Researcher: The target is a cupin domain-containing protein from Actinomycetes: MTTTAHYSGPGEGARLPMIDGVHIVKVSAEDTGGVYEVFEVQALRGPAAPPHRSPWAATLYLLEGAVTVQVEGRAFELAAGATISIPAGTANTFEVTSESARFLAFTTGDGAGAFFADFARTVPIDRPFEEIMPLVLAVTERNAVTFAEPAGR

The starting design is an 88-residue minibinder: MYTFKETFERVLKKIDELEKVKDNPEELKKVMEEIVEELEEFAKDNPEQLFELAEAIYDSAEVGKFVKNKLKKFLFYFMLAFVLKERQ

Predicted complex (target, then binder):
């Protein structure tokens, strides 16, 4: 654990492009001695990814816009100021229902940052679907991110 | 009814409609749901051609950058869900 405070100004931090939105690293695992991370997610209206499970717990805090979060098939509609905690290993996904949304994601440990960095480095998202699909599956698998069946089906 | 050519042509027409309704969230959602139905029905009998169809649709869509980017995300998530289903 570091003995020095770490400051990140508005909009500052490493930017990791993901399919579901840009993830800005506000607080890294290095800053906290591996205890937690904080990301700012900036995303546009669009469909949710298939539900997935992660080895880390996450709490989302919505800053702007509207987002529907599904946790184990139950939908929660977030407005600005709302939070939702997602226990490690629970199936979840989110859908941005406003034109755009901005939220914080607080995650336990160092796994989320490692995953986002691995994804950004490995998956050239501008290439044909058949080319990138096996890369996405490989990245999710090696970071212990697994997919679940949609709820109610 | 859900051959490659027929599905491709119907989906491209719906994508042109997306460009027209891009600023209306309710209409945009409705058109996207129709596209989902087309792809799901095609995939039932033609699972091995679904990637080829999705890429052809994306490559052929003549729409603005906003709609093109939404289409890319949608097709990718649809294909991901399809692959996951086939692996089980």
């Amino acid at each position: 654990m570091t003995t020095t405070a770490h400051y990140s100004g508005p909009g500052e931090g490493a930017r990791l492009p993901m399919i579901d939105g840009v993830h800005i690293v506000k607080v890294s695992a290095e800053d906290t001695g591996g205890v937690y991370e904080v990301f700012e997610v900036q995303a546009l209206r669009g469909p949710a990814a298939p539900p997935h499970r992660s080895p880390w717990a996450a709490t989302l805090y919505l800053l702007e816009g509207a987002v529907t979060v599904q946790v184990e098939g139950r939908a929660f509609e977030l407005a600005a100021g709302a939070t939702i905690s997602i226990p490690a290993g629970t199936a979840n996904t989110f859908e941005v229902t406003s034109e755009s949304a901005r939220f914080l994601a607080f995650t336990t440990g160092d796994g989320a940052g490692a995953f986002f960095a691995d994804f950004a480095r490995t998956v050239p998202i501008d290439r044909p679907f058949e080319e990138i699909m096996p890369l996405v599956l490989a990245v999710t698998e090696r970071n212990a991110v697994t997919f679940a069946e949609p709820a109610g089906r | 009814m859900y051959t490659f050519k027929e599905t491709f042509e119907r989906v491209l027409k719906k994508i042109d409609e997306l460009e027209k309704v891009k600023d209306n969230p309710e209409e945009l959602k409705k058109v996207m749901e129709e596209i989902v139905e087309e792809l799901e029905e095609f995939a039932k009998d033609n699972p091995e051609q679904l990637f080829e169809l999705a890429e052809a649709i994306y490559d052929s869509a003549e729409v603005g950058k906003f709609v093109k980017n939404k289409l890319k995300k949608f097709l990718f998530y649809f294909m991901l869900a399809f692959v996951l289903k086939e692996r089980q």

Where do they meet?

Modeller: Binder helices 3 and 4 cover a hydrophobic patch around target Phe129 and Met133, and helix 4 extends across target loops carrying Ile19, Arg45 to Pro50, and Phe147. All structures and outcomes here are computed predictions, untested by experiment.

Researcher: With the start as the running best, what does Tyr77→Lys/Leu80→Phe do?

Modeller: It is strongly disfavored by the calculation. In helix 4, Tyr77 lies along target Pro47 to Pro50, while Leu80 meets target Pro50, Met133 and Phe147. The mutant cannot be placed reliably, and neither mutation can be blamed alone.

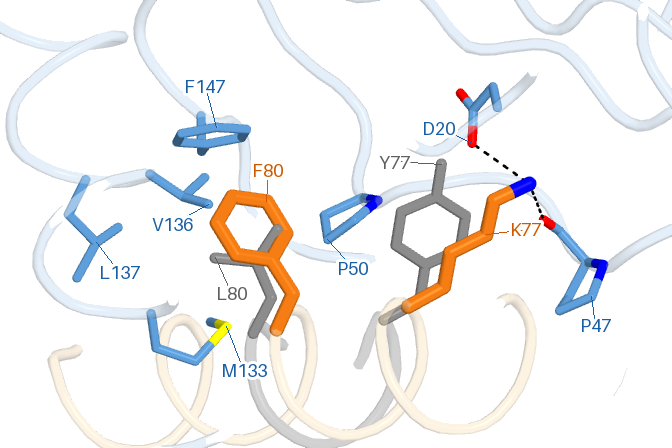
Tyr77→Lys/Leu80→Phe near target Pro47, Pro50 and Phe147, with old side chains gray, new ones orange and target residues blue. Here and below, any dashes link polar atoms that lie close in one sampled model; the text follows the consensus of the predictions, so the two can differ.

Researcher: And Tyr77→Arg alone?

Modeller: It is predicted to bind more weakly. Arginine hydrogen-bonds to the target's Pro47 backbone but gives up tyrosine's contacts with target Ile19, Ala49 and Pro50. A flat ring probably covers this surface better.

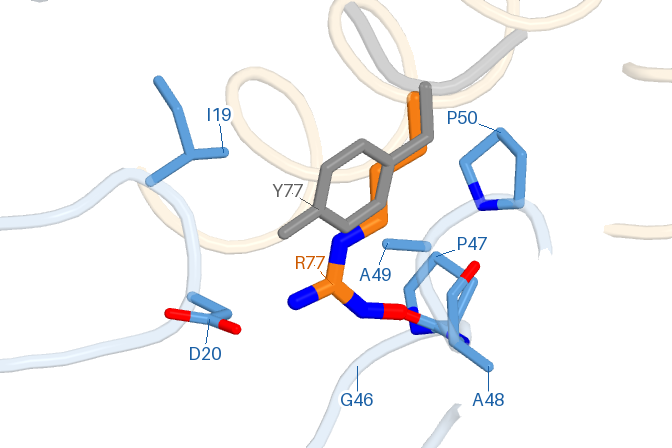
Tyr77→Arg beside target Ile19, Asp20 and Pro47.

Researcher: What about Phe74→Ser?

Modeller: The calculation heavily disfavors it and finds no dependable pose. This helix 4 residue only grazes target Pro47, so its interface contacts don't explain the loss.

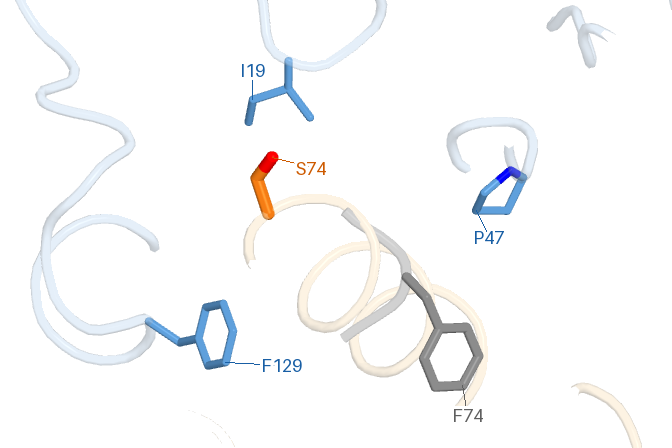
Phe74→Ser laid onto the earlier pose, near target Ile19, Pro47 and Phe129.

Researcher: How does Asn69→Thr/Tyr77→Lys/Gln88→Arg fare?

Modeller: It comes out about level, so the start stays. Lys77 loses target Ile19 and Pro50 but forms a salt bridge with target Asp20, and the terminal Arg88 forms another with target Glu149. Position 69 makes no lasting contact either way. The charge pairs may offset lost packing.

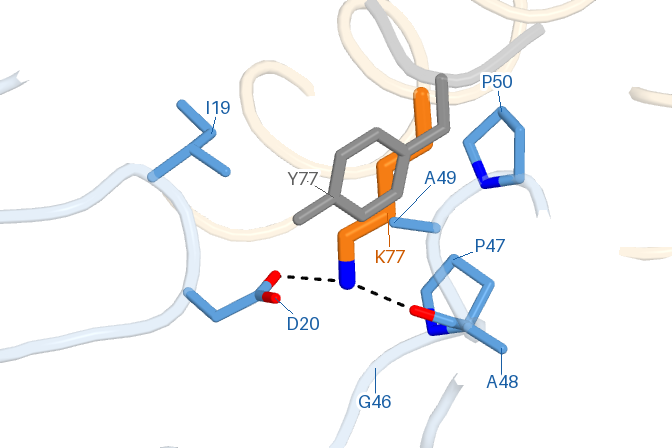
Tyr77→Lys beside target Asp20 and Pro47 to Pro50.

Researcher: And Ala54→Leu/Tyr58→Val/Phe76→Trp?

Modeller: This mutant is predicted to bind far more weakly. All three original residues touch target Phe129, with Phe76 also reaching target Ile19, Ile132, Met133 and Val136. Resizing them together may spoil a close fit, but there is no trustworthy pose to inspect.

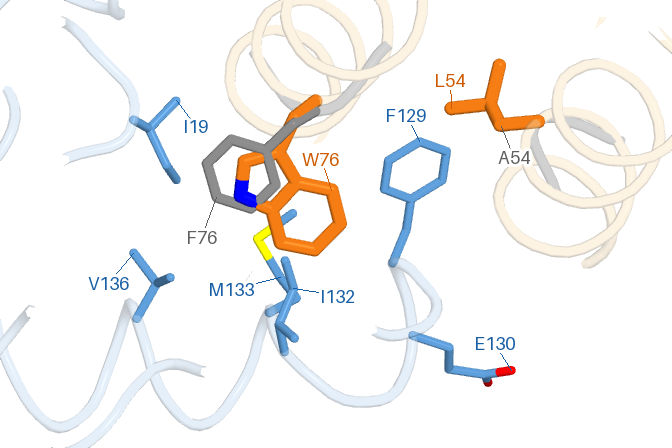
Phe76→Trp and Ala54→Leu laid onto the earlier pose, around target Phe129 and Met133.

Researcher: What happens with Phe76→Tyr/Tyr77→Val?

Modeller: It is disfavored, and the binder sits differently. Tyr76 leaves the target's Phe129 patch for Pro50 and Phe147, while Val77 moves from the target's Pro47 loop toward Met133 and Leu137. The original aromatic pair seems to help set the orientation.

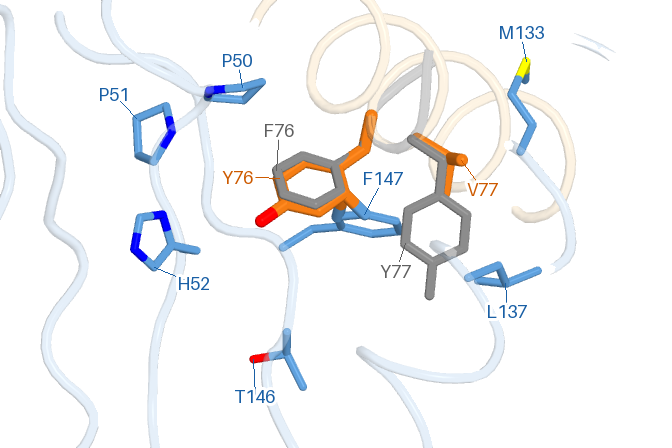
Phe76→Tyr/Tyr77→Val near target Pro50, Met133 and Phe147, with the old binder laid onto the new pose.

Researcher: What about Lys73→Leu?

Modeller: The prediction hardly moves, and the start remains the running best. Leucine keeps this helix 4 position against target Ile19 and Pro47 and adds Asp20, though the binder loses some contacts elsewhere. Lysine's hydrocarbon stem may matter more here than its charge.

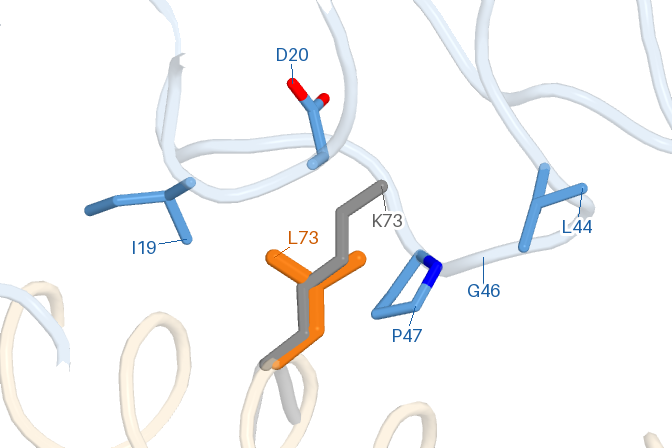
Lys73→Leu beside target Ile19, Asp20 and Pro47.

Researcher: And Glu55→Gln?

Modeller: It is predicted to bind more tightly and becomes the running best. In helix 3, glutamine still rests on target Pro128 and Phe129, keeping the hydrogen bond to the Phe129 backbone but losing that to Glu130. Removing a negative charge near the target's acidic Glu130 plausibly helps. Binder Lys72 also gains a salt bridge with target Asp126.

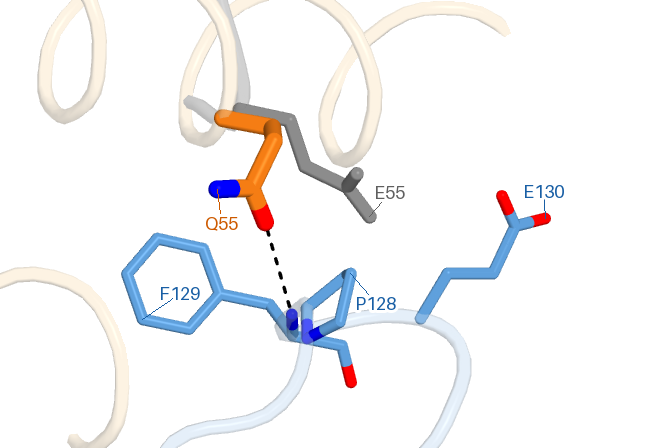
Glu55→Gln beside target Pro128, Phe129 and Glu130.

Researcher: From there, what does Gln55→Trp/Lys70→Glu do?

Modeller: It makes little difference and is not kept. Trp55 trades the backbone hydrogen bond for contact with target Arg127. In helix 4, Glu70 replaces a like-charge encounter with target Arg45 by a salt bridge. Gains and losses may cancel.

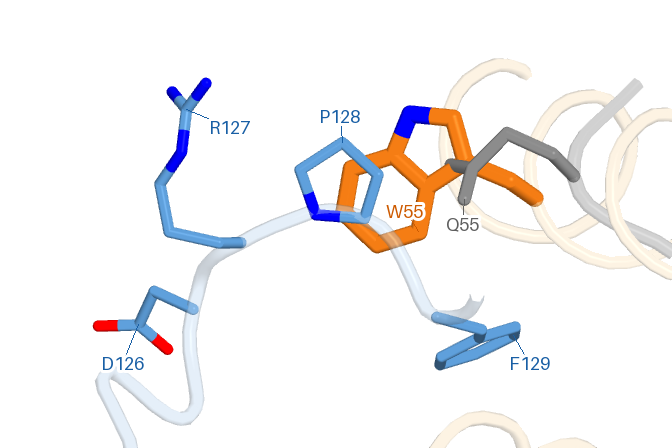
Gln55→Trp beside target Asp126 to Phe129.

Researcher: How about Phe51→Ala/Met79→Ile?

Modeller: Much weaker binding is predicted, with no clear pose. Phe51 in helix 3 covers target Phe129, Glu130 and Met133, whereas Met79 in helix 4 just brushes Met133. Losing the ring is a plausible cause, though the mutations aren't separated.

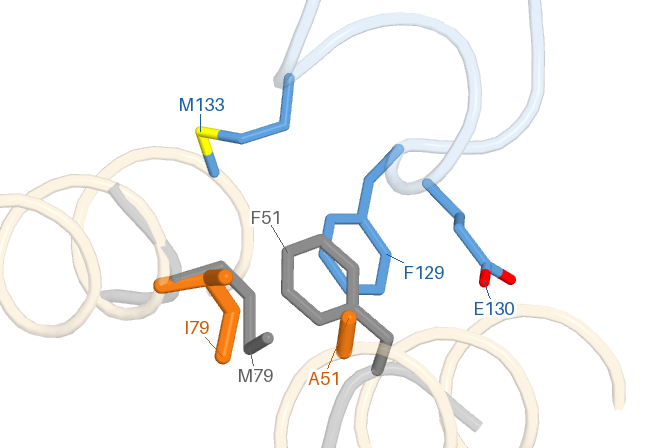
Phe51→Ala/Met79→Ile near target Phe129, Glu130 and Met133.

Researcher: And Lys70→Tyr/Lys72→Arg?

Modeller: The pair is favored by the calculation, and both join the running best. Tyr70 lies along target Arg45, Gly46 and Pro47, removing a positive charge beside that arginine. Arg72, also in helix 4, loses lysine's salt bridge with target Asp126 but hydrogen-bonds to the target backbone at Arg127 as well as Ile125. Either mutation could supply the gain.

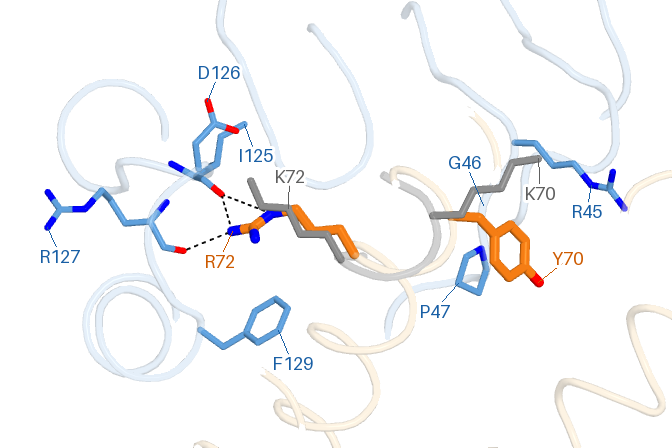
Lys70→Tyr/Lys72→Arg with target Arg45, Pro47, Ile125 and Arg127.

Researcher: What does Leu18→Ala do?

Modeller: The result is essentially unchanged, and leucine stays. Neither side chain at this helix 1 position steadily engages the target.

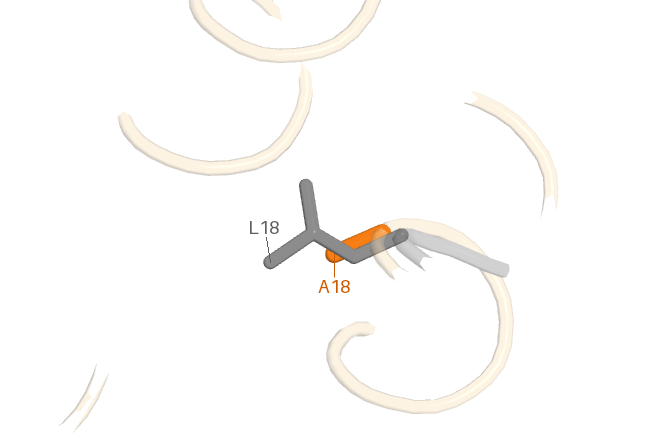
Leu18→Ala, with no target residue close enough to draw.

Researcher: And Ala54→Tyr/Gln55→Glu/Lys73→Trp?

Modeller: This mutant is sharply disfavored. Tyr54 still touches target Phe129, and Trp73 exchanges a backbone hydrogen bond to target Leu44 for wider hydrophobic contact. Glu55 loses glutamine's contacts and sits near target Glu130. That repulsion fits the earlier comparison at 55, although added bulk may also hurt.

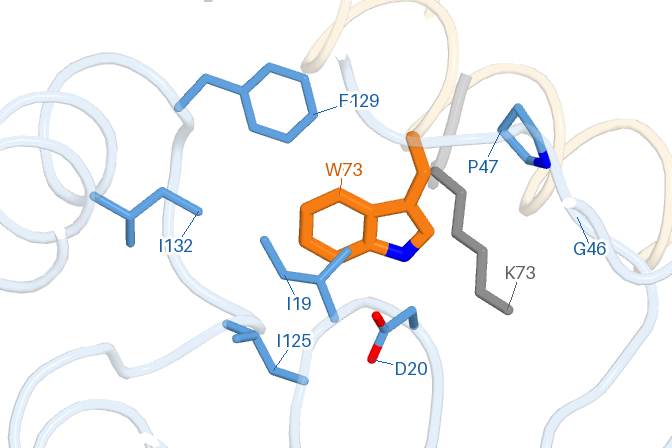
Lys73→Trp among target Ile19, Pro47, Ile125 and Ile132.

Researcher: What about Asp16→Glu/Phe74→Thr/Met79→Leu?

Modeller: Tighter binding is predicted, making this the running best. Leu79 settles against target Phe129, where methionine only skimmed target Met133. Position 16 in helix 1 stays off the interface, and Thr74 grazes target Pro47 as phenylalanine did. Leucine's packing is a reasonable explanation, but it isn't isolated. Despite the serine result, position 74 evidently needs no ring in this combination.

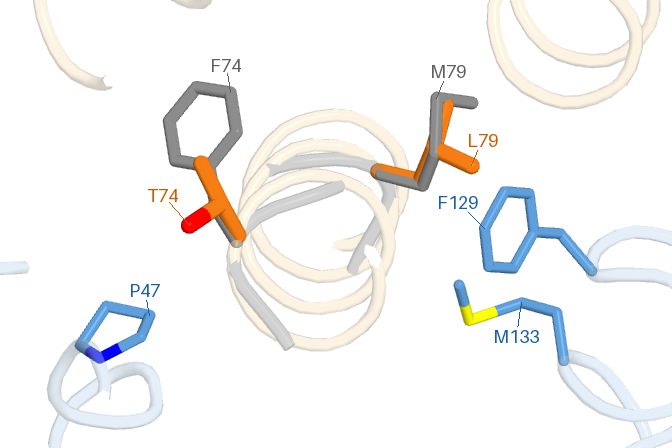
Met79→Leu and Phe74→Thr near target Pro47, Phe129 and Met133.

Researcher: And Phe76→Arg/Leu80→Ala/Leu84→Ala?

Modeller: It is predicted to bind much more weakly. Arg76 hydrogen-bonds to the target's Ile125 backbone but loses target Met133 and Val136. Further along helix 4, both alanines lose target Pro50, and Ala80 also loses target Phe147. Putting charge in a hydrophobic patch while shrinking its cover is probably costly.

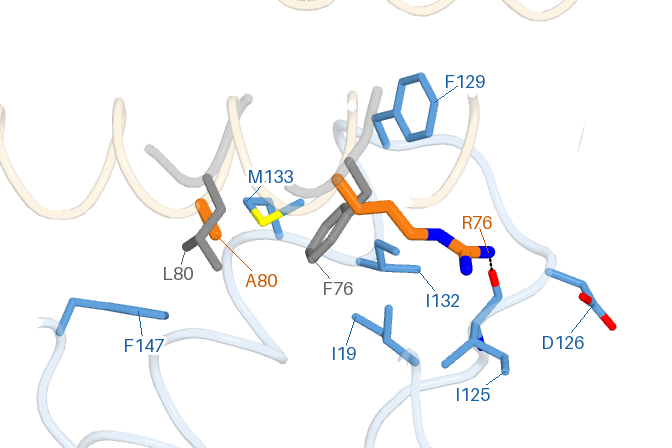
Phe76→Arg and Leu80→Ala among target Ile125, Phe129, Met133 and Phe147.

Researcher: Which design ranks highest overall?

Modeller: The one carrying Asp16→Glu/Glu55→Gln/Lys70→Tyr/Lys72→Arg/Phe74→Thr/Met79→Leu. It is strongly favored over the start, with a confidently predicted interface. Its sequence is: MYTFKETFERVLKKIEELEKVKDNPEELKKVMEEIVEELEEFAKDNPEQLFELAQAIYDSAEVGKFVKNYLRKTLFYFLLAFVLKERQ

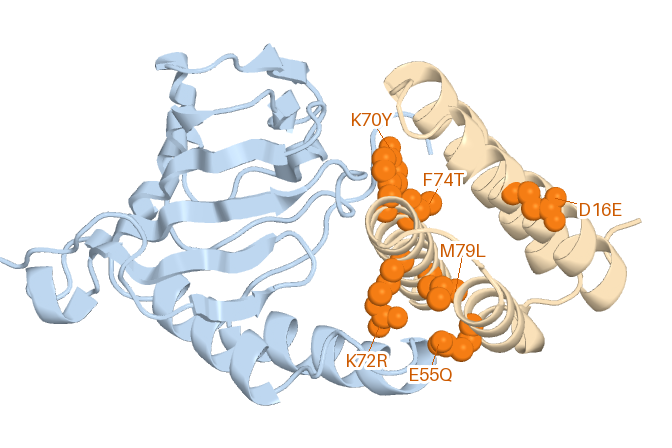
The final complex, with the target pale blue, the binder pale orange and side chains that differ from the start as orange spheres.

Researcher: What does this target want from a binder?

Modeller: The predictions favor a hydrophobic enclosure for target Phe129, built from binder Phe51, Ala54, Tyr58, Leu75, Phe76 and Leu79. Binder Tyr77, Leu80 and Leu84 extend that cover across target Pro47 to Pro50 and Phe147. At the edges, they favor neutral glutamine at 55 and, as a pair, tyrosine at 70 against target Arg45 and arginine at 72 bonding to the target backbone.

They argue against glutamate at 55, serine at 74 and arginine at 77, though lysine at 77 is tolerated in one combination. Every mutant replacing Phe51, Ala54, Phe76 or Leu80 is disfavored, always alongside other mutations, so keeping those side chains is the cautious choice.